# Side-chain edits in a minibinder against a pyridoxamine 5'-phosphate oxidase domain protein

The starting design is a 76-residue minibinder that rests its fourth and fifth helices against the target, a pyridoxamine 5'-phosphate oxidase N-terminal domain-containing protein. All structures and outcomes here are computed rather than measured, so any effect on binding is only a plausible estimate.

Target sequence: MARKMTVEEREAFLAEVHVGVVGVAREDGRAPLTVPIWYLYAPGGELVINTGKGSLKHRLIEAAGRISLSVQVETPPYRYVTVEGPVTAITTSAEEDLEAVAHRYLEKEAAEGFLAAMAGADEVTIRVRPEHWISSDFRE

Starting design: MEEFIKRLEKILETIDNYEAVISEIRILPPRFKGEDPKFVRSLESFLNFFQINYSDEENPDEKLRKFLKKFIKFYR

Co-folded model of the target and the binder:
């Protein structure tokens, strides 16, 4: 049976390493853009994503000023968290922004290769304040 | 590993489409992948990253080529 997570549980789940799906509104009557993404999060903090400057998601996020992010486990027992909120900042990515996401998702050697590949890439870092949450936990 | 890198460089030289590049890399014979498991895992992680994060780029073909060239150079 599914239950709602506590505040501590949903924040801990979001802080675990998951591939997220970001959702962002479009203006032209089309369904929201939904694409996978790596993200950063620590309990009590903001969501942080990095993306190519000028990518479709960058342009739509800038225009909409809000996103949602959904993360889940894909095998039983299922768990998921969806969080949404306003964009609080969009900045040119610094080296440390890319280092943080690389080390979150990759082992050391892979992260070094990733960072070497990304050297000089034109990226933006987008910060989002969590405002509204949905969660479900099918364990037990 | 040197032969695997030569194969990667040939793929990049002859195939422009980023999806086709990724597909060609993934179907390479297991003998190349078994020679350096750490390099192979790093490469697969990078390809997954690109597919997750860059498929909505305006020019993904050019971007993958640039990133992979730098990736390969790092491991030489």
């Amino acid at each position: 049976m599914a239950r709602k997570m506590t505040v501590e549980e949903r924040e801990a789940f979001l802080a675990e390493v998951h591939v997220g799906v970001v959702g962002v509104a479009r203006e032209d009557g089309r369904a929201p853009l939904t694409v996978p993404i790596w993200y950063l999060y620590a309990p009590g903090g903001e969501l942080v994503i990095n993306t190519g400057k000028g990518s479709l998601k960058h342009r739509l996020i800038e225009a909409a000023g809000r996103i949602s992010l959904s993360v889940q486990v894909e095998t039983p027992p299922y768990r998921y968290v969806t969080v949404e909120g306003p964009v609080t900042a969009i900045t040119t990515s610094a080296e440390e922004d890319l280092e943080a996401v690389a080390h979150r998702y990759l082992e050391k050697e892979a992260a070094e290769g990733f960072l070497a590949a990304m050297a000089g890439a034109d990226e933006v870092t987008i910060r989002v304040r969590p405002e509204h949450w949905i969660s479900s936990d099918f364990r037990e | 590993m040197e032969e695997f890198i030569k194969r990667l460089e040939k793929i990049l030289e002859t195939i422009d489409n980023y999806e086709a590049v990724i597909s060609e890399i993934r179907i390479l014979p297991p003998r190349f992948k078994g020679e350096d498991p750490k390099f192979v895992r790093s490469l697969e992680s990078f390809l997954n990253f690109f597919q997750i994060n860059y498929s909505d780029e305006e020019n993904p073909d050019e971007k993958l080529r640039k990133f992979l060239k730098k990736f390969i150079k790092f491991y030489r």

The binder's Phe46, Phe49, Phe67, Phe71, Phe74 and Tyr75 gather around the target helix that runs through Glu109 to Met118. Nearby, binder Asn53 and Tyr54 hydrogen-bond to target Trp38 and Glu123 respectively, and the loop residue Asp56 meets target Leu56 and Lys57. Each round is built on and compared with the working design, the highest-ranked sequence up to that point.

## Round 1: N53H and E57L

Binder Asn53 hydrogen-bonds to the backbone of target Trp38 and, through its own backbone, to Lys57. The binder's Glu57, in the loop, only grazes target Gly52 and Ser55.

The variant ranks lower and is dropped. It has no reliable placement on the target. Either the histidine ring or the leucine may fit this polar region poorly, but their effects cannot be separated.

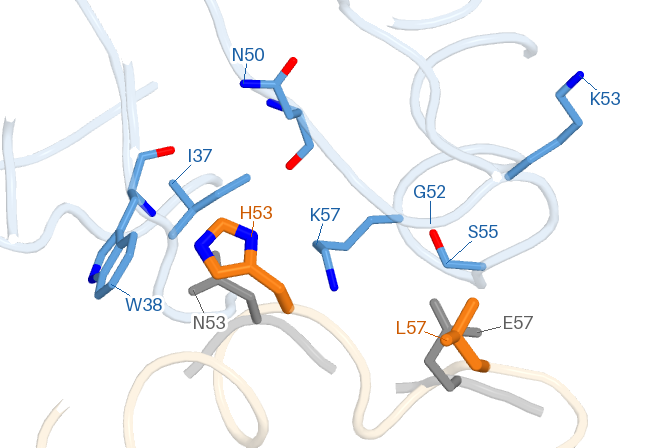
N53H and E57L beside target Trp38, Gly52, Ser55 and Lys57, with old side chains gray, new ones orange and target residues blue. In every panel, a dashed line is a polar contact in that particular model; only those that persist from model to model count as bonds in the text.

## Round 2: I52L

Binder Ile52, on helix 4, lies against target Val19, Pro36 and Ile37.

The rank is essentially unchanged, and isoleucine stays. Leu52 keeps Pro36 and Ile37 but loses Val19. Elsewhere, binder Phe46 reaches target Met118, while binder Tyr75 loses its hydrogen bond. This hydrophobic patch seems to accept either branching pattern.

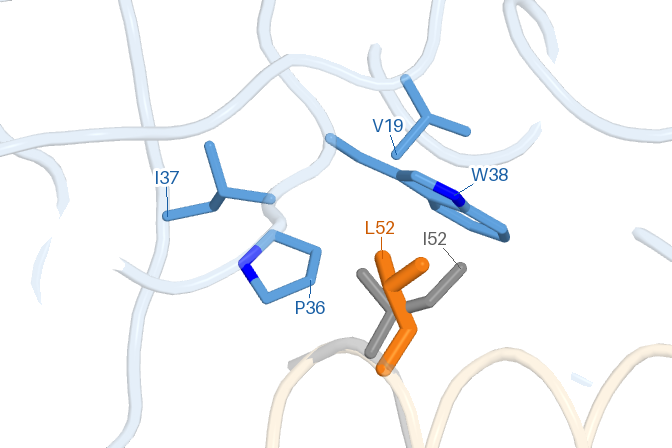
I52L with target Val19, Pro36, Ile37 and Trp38.

## Round 3: D56Q

Binder Asp56 sits against target Leu56 and Lys57, hydrogen-bonds to the backbone of both, and forms a salt bridge with the lysine.

With glutamine the design ranks lower and its position becomes uncertain, so the edit is rejected. A short carboxylate is well suited to accepting hydrogen bonds from backbone amides, and the longer, neutral glutamine probably cannot reproduce that arrangement.

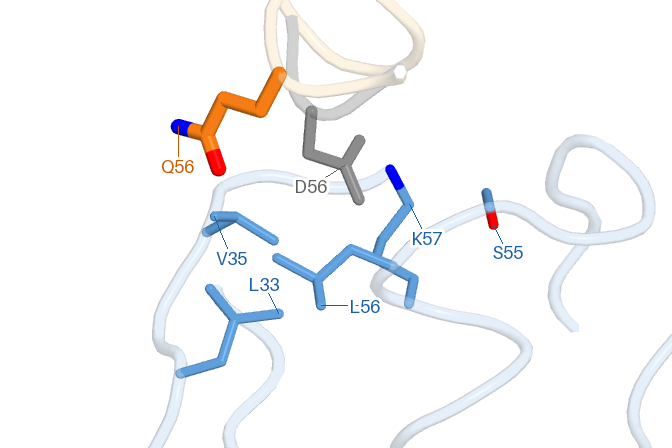
D56Q near target Ser55, Leu56 and Lys57.

## Round 4: F49L, Y54I and K70R

Binder Phe49 touches target Trp38, Phe114 and Met118. Binder Tyr54 also contacts Met118 and hydrogen-bonds to Glu123, while binder Lys70 lies on Ala117 and bonds to the backbone of Ala119.

Together the edits rank lower, and none is kept. No dependable complex emerges. Trading aromatic rings for smaller side chains plausibly leaves Met118 poorly covered, though no single edit can be blamed.

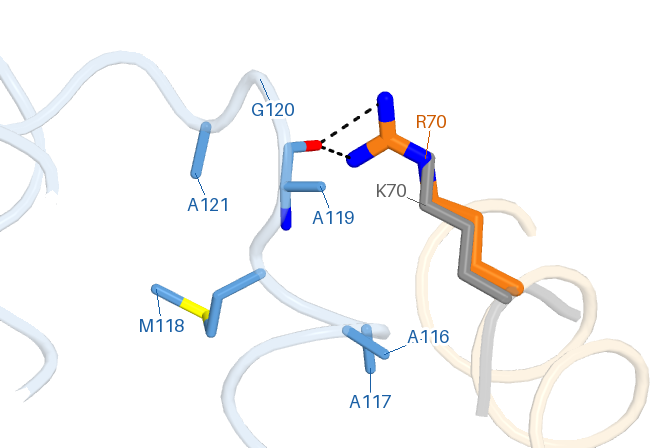
K70R beside target Ala116, Ala117, Met118 and Ala119.

## Round 5: K63Y

Binder Lys63, on helix 5, makes only passing contact with target Gly52.

Tyrosine ranks lower, leaving the docking unresolved, and lysine is retained. The original contact is too slight to explain this; the lost charge or the ring's bulk could be responsible.

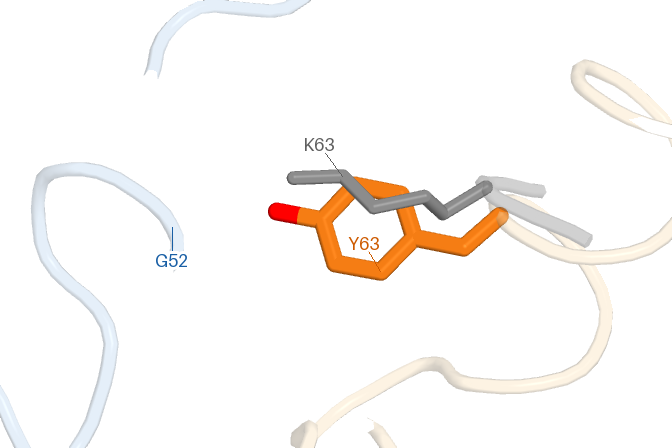
K63Y with target Gly52.

## Round 6: K38R, S42A and N53L

On helix 4 of the binder, Lys38 contacts target Glu109 and Ser42 contacts Ala110. Binder Asn53 has its hydrogen bonds to target Trp38 and Lys57.

This combination ranks about level with the working design and is not adopted. Arg38 and Ala42 keep the same partners. Leu53 preserves the backbone bond to Lys57 and exchanges the Trp38 bond for nonpolar contact with Trp38 and Phe114. Binder Phe49 shifts from target Phe114 and Met118 to Leu106, and binder Lys63 pairs with target Glu123. Gains and losses may roughly cancel.

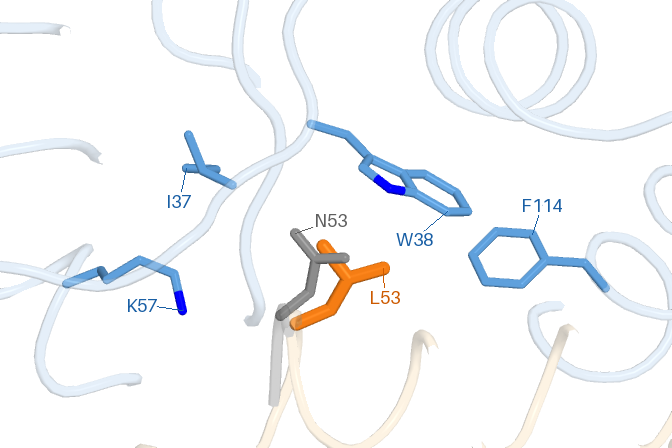
N53L among target Ile37, Trp38, Lys57 and Phe114.

## Round 7: E58P, F74H and Y75F

The binder's loop residue Glu58 has no lasting target contact. On its helix 5, Phe74 covers target Glu112, Gly113 and Ala116, and Tyr75 rests on Gly113 while hydrogen-bonding to the backbone of Glu109.

The result ranks higher and becomes the working design. Pro58 now touches target Gly54, while His74 and Phe75 keep the old packing without the tyrosine's hydrogen bond. Binder Ser42 gains a bond to the backbone of target Ala110. Proline may stiffen the loop, and histidine may suit the polar edge near Glu112, but the credit belongs to the set.

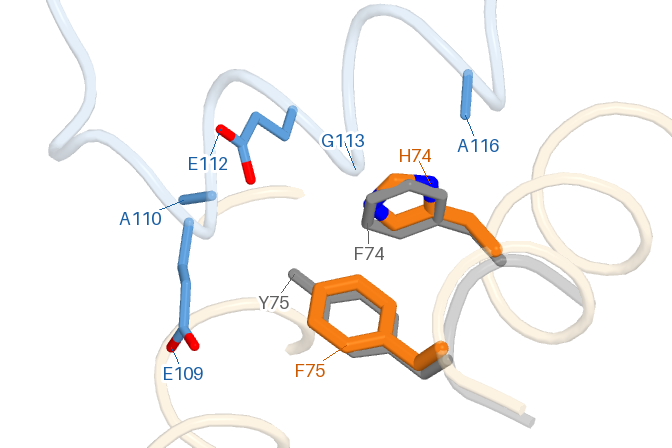
F74H and Y75F over target Glu109, Glu112, Gly113 and Ala116.

## Round 8: D56A

Binder Asp56 still holds target Leu56 and Lys57 through hydrogen bonds, packing and a salt bridge, now including a bond between its own backbone and that of Leu56.

Alanine ranks lower and is discarded. As with glutamine, no convincing binding arrangement is predicted. Since a longer and a shorter neutral residue both fare poorly, the carboxylate itself probably anchors the loop.

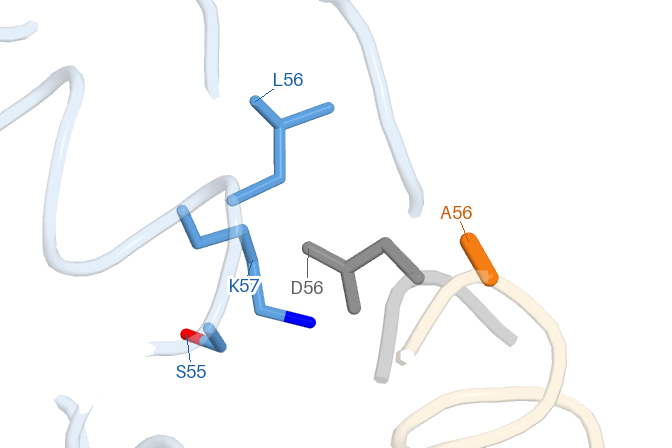
D56A next to target Ser55, Leu56 and Lys57.

## Round 9: Y54L and K70R

Binder Tyr54 lies against target Met118 and Glu123 and hydrogen-bonds to the latter. Binder Lys70 contacts target Ala117 and the backbone of Ala119.

The pair ranks lower, so the working design stands. Arg70 reproduces the lysine's contacts, whereas Leu54 keeps only Met118. Binder Glu57 also moves onto target Gly52, close to the like charge of Glu123. Losing the tyrosine's hydrogen bond is the likelier cost, consistent with round 4, although both rounds also include K70R.

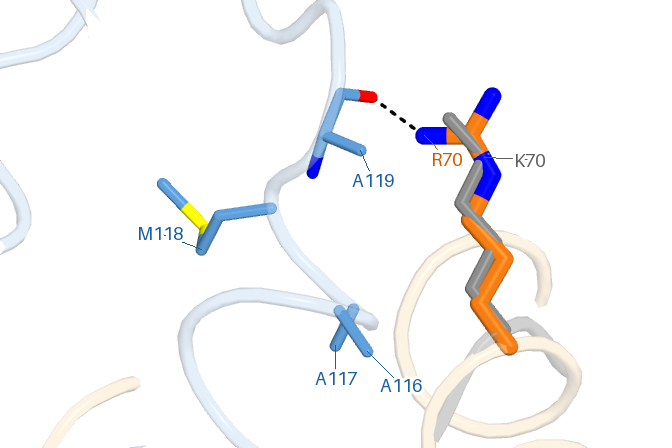
K70R with target Ala117, Met118 and Ala119.

## Round 10: S42Y and F49Y

Binder Ser42 touches target Ala110 and hydrogen-bonds to its backbone. Binder Phe49 sits among target Trp38, Phe114 and Met118.

The two tyrosines rank higher, and both are carried forward. Tyr42 spans target Glu107, Glu109 and Ala110, and Tyr49 retains the phenylalanine's partners. Binder Arg41 gains a salt bridge with target Glu107 and binder Phe46 reaches Met118, although binder Lys38 leaves Glu109. Broader coverage of the acidic patch is a plausible reason, but neither edit is tested alone.

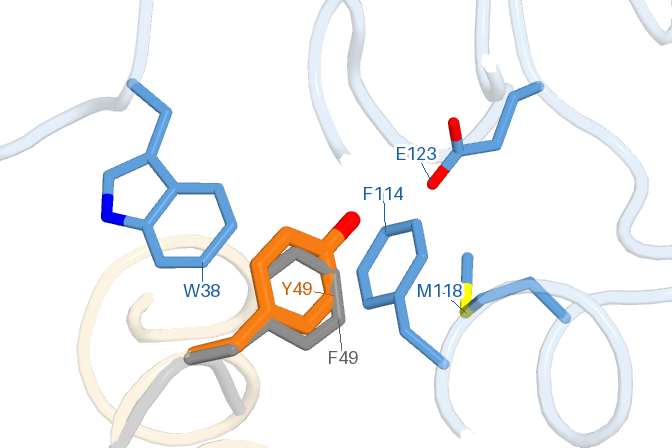
F49Y among target Trp38, Phe114, Met118 and Glu123.

## Round 11: S23N, S45L and F71W

Binder Ser23, on helix 2, makes no regular contact with the target, and Ser45 just brushes target Leu106. Binder Phe71 lies over target Gly113 and Ala117.

This variant ranks far lower and is set aside. Asn23 stays clear of the target, Leu45 engages Leu106, and Trp71 keeps the same partners. Binder Tyr42 gains a hydrogen bond to target Glu107, but binder Ile52 and Asn53 lose Ile37 and Trp38 respectively. The added bulk may strain the fit, though the contacts do not clearly account for so large a drop.

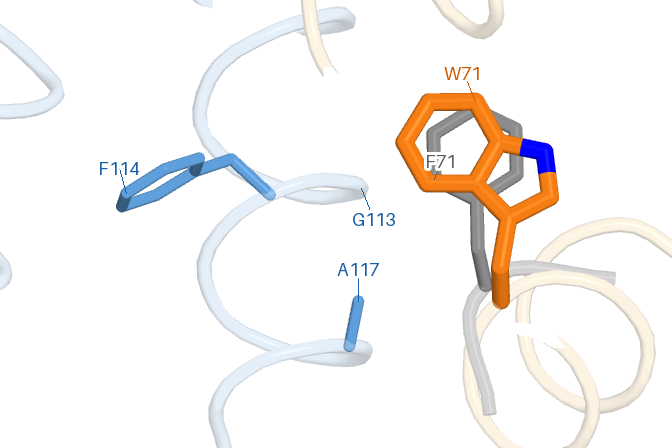
F71W over target Gly113, Phe114 and Ala117.

## Round 12: F46L and N53D

Binder Phe46 contacts target Phe114, Ala117 and Met118. Binder Asn53 rests against target Trp38 and hydrogen-bonds to it and to Lys57.

The design ranks far lower, and neither edit survives. Leu46 and Asp53 both lack stable target contacts, and binder Tyr54 comes away from target Met118. A smaller hydrophobic side chain, a new negative charge, or both may have displaced helix 4.

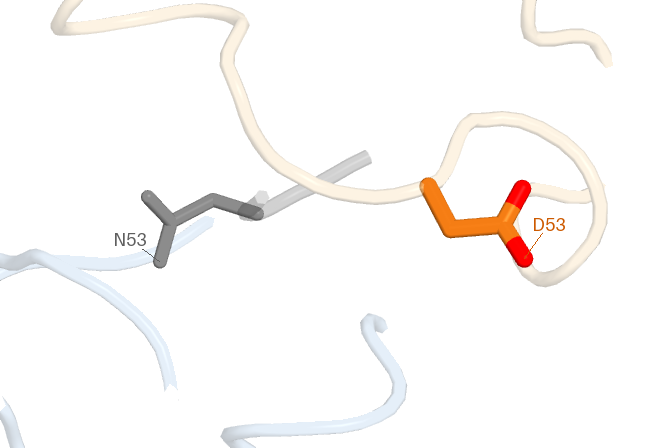
N53D, with the old binder laid onto the new pose and no target residue near enough to draw.

## Round 13: S55D, F67I and F71L

Binder Ser55, in the loop, lightly touches target Val35 and Pro36. Binder Phe67 covers target Ala117, Met118 and Ala121, and Phe71 covers Gly113 and Ala117.

These edits rank far lower and are abandoned. The binder's placement is no longer well defined. Glycine and alanine leave a shallow surface that broad rings probably cover better than branched side chains, but the new charge near a nonpolar patch could also contribute.

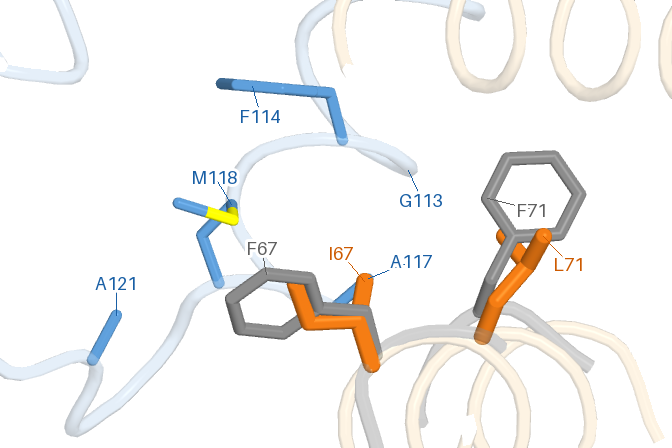
F67I and F71L facing target Gly113, Ala117, Met118 and Ala121.

## Round 14: Y42F

Binder Tyr42 lies across target Glu107, Glu109 and Ala110, and the edit removes only its hydroxyl.

Phenylalanine ranks far lower, so tyrosine remains. The ring now contacts target Gly113, Phe114 and Ala117, and binder His74 loses target Glu112. The hydroxyl probably keeps a ring this large compatible with the glutamates; without it, the ring moves to a nonpolar surface that other binder residues already use.

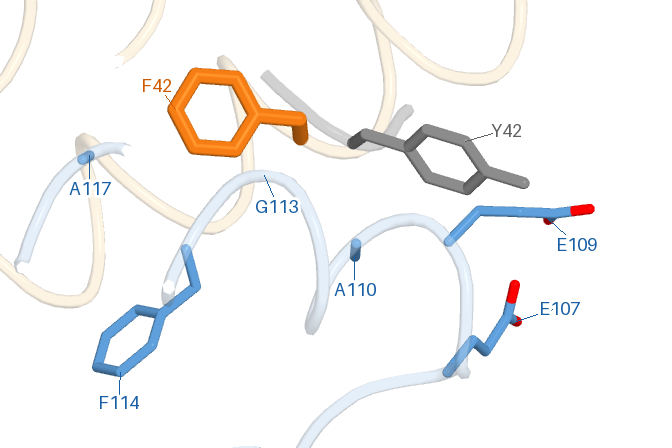
Y42F with target Glu107, Glu109, Ala110, Gly113, Phe114 and Ala117.

## Round 15: E57A

Binder Glu57, between Asp56 and Pro58, has no persistent contact with the target.

With alanine the design ranks far higher and becomes the working design. Ala57 touches target Ser55. Binder Lys38 forms a salt bridge with target Glu109, and binder Tyr42 and Tyr49 hydrogen-bond to Glu107 and Glu123 respectively. Meanwhile binder Ile52 leaves target Ile37, and binder Asn53 moves from Trp38 to Thr51 and Gly52.

A small, neutral residue probably lets the loop settle closer and avoids the repulsion from target Glu123 suggested in round 9. Leucine also removes the charge in round 1, but it is bulkier and comes with N53H.

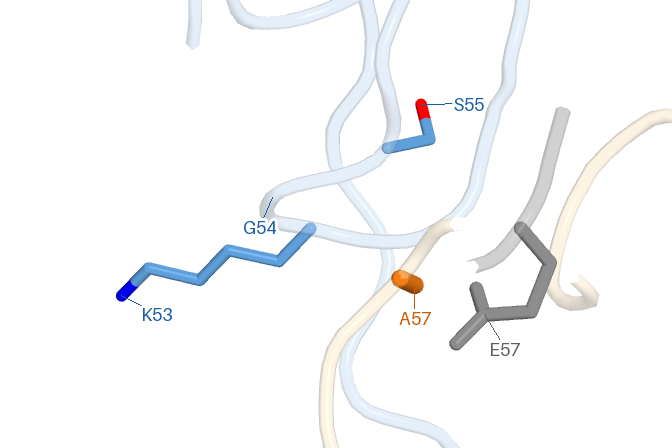
E57A beside target Lys53, Gly54 and Ser55.

## Round 16: R7A

Binder Arg7, on helix 1, does not engage the target.

The ranking scarcely moves, and arginine is kept. Ala7 makes no contact either, as expected for a position outside the interface.

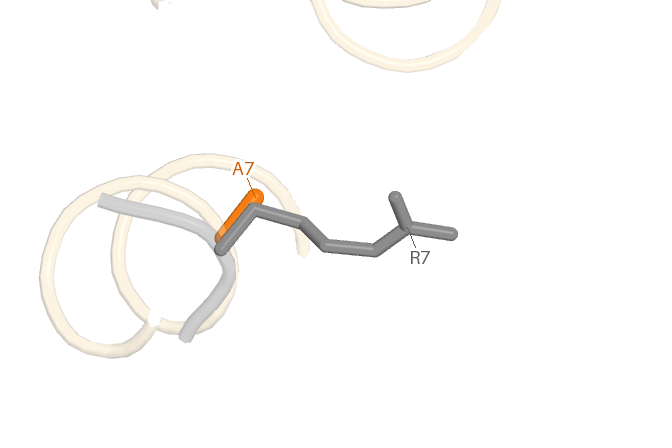
R7A, with no target residue close enough to be shown.

## Round 17: N53D and F71W

Binder Asn53 now sits against target Thr51, hydrogen-bonds to Thr51 and Lys57, and pairs its backbone with that of Gly52. Binder Phe71 remains over target Gly113 and Ala117.

The variant ranks far lower and is not retained. Asp53 keeps Thr51 and forms a salt bridge with Lys57, as does binder Asp56, but it also brings a negative charge close to target Glu123. Trp71 gains no new partners. Repulsion may outweigh the salt bridges, although tryptophan, also present in round 11, could share the blame.

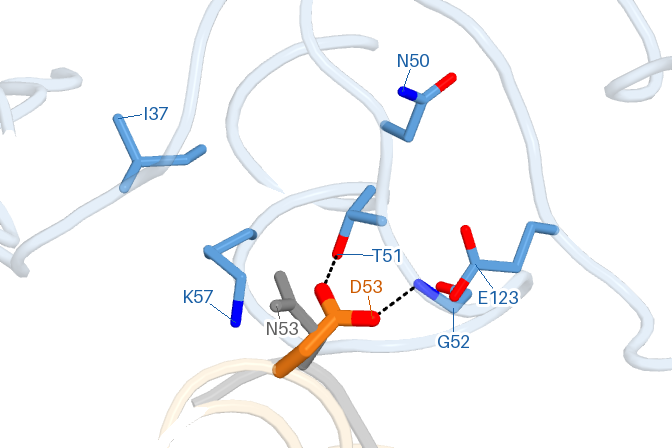
N53D among target Thr51, Gly52, Lys57 and Glu123.

## Round 18: E44I and N53D

Binder Glu44, on helix 4, has no sustained target contact, while Asn53 holds target Thr51, Gly52 and Lys57.

This pair also ranks far lower and is dropped. Ile44 stays out of the interface. Asp53 bonds to Thr51 and pairs with Lys57, but loses Gly52 and again lies near Glu123. Aspartate is never tested alone here, yet its presence in rounds 12, 17 and 18 makes it the likely common cause.

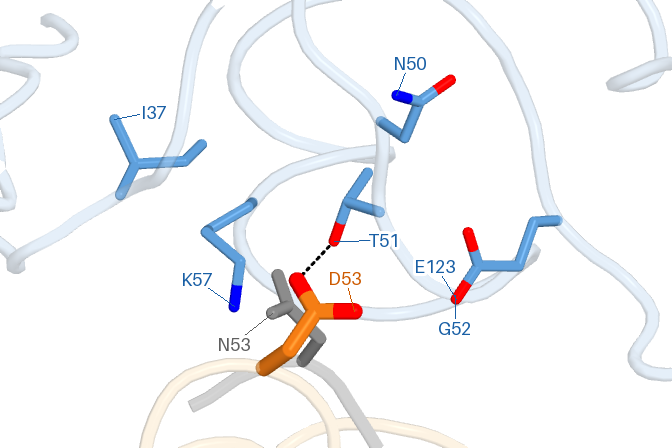
N53D with target Thr51, Gly52, Lys57 and Glu123.

## The final design

The best design comes from round 15 and carries S42Y, F49Y, E57A, E58P, F74H and Y75F. It ranks far higher than the start, and its interface is predicted with confidence.

Final sequence: MEEFIKRLEKILETIDNYEAVISEIRILPPRFKGEDPKFVRYLESFLNYFQINYSDAPNPDEKLRKFLKKFIKHFR

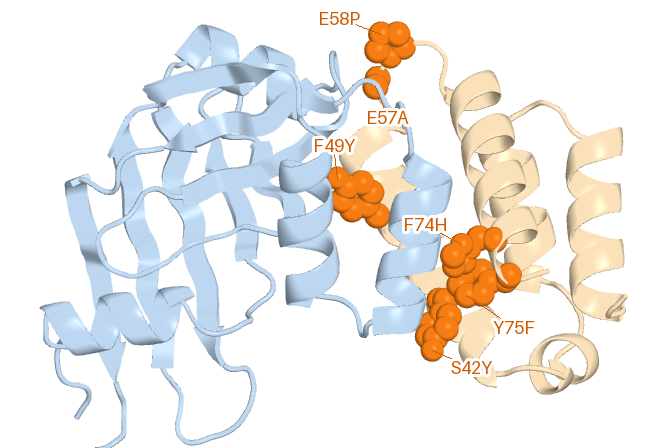
The whole final complex, with the target pale blue, the binder pale orange and side chains that differ from the start as orange spheres.

## What this target wants from a binder

The predictions favor aromatic rings over the target helix from Gly113 to Met118, supplied by binder Phe46, Tyr49, Phe67, Phe71, His74 and Phe75. At the acidic edges they favor hydrogen-bond donors and positive charge: binder Tyr49 and Tyr54 meet target Glu123, while binder Lys38, Arg41 and Tyr42 meet Glu107 and Glu109. At binder position 52, isoleucine and leucine serve about equally.

Against target residues 51 to 57, the favored binder has a neutral Asn53, an aspartate at 56 and a small, uncharged Ala57 followed by Pro58. Single edits give the clearest support for alanine over glutamate at 57, tyrosine over phenylalanine at 42, and keeping Asp56 and Lys63.

Evidence from combined edits also argues against aspartate at binder position 53, tryptophan at 71, and replacing the central aromatic rings with leucine or isoleucine. Added acidic groups near target Glu123 appear best avoided, even when they gain a predicted salt bridge.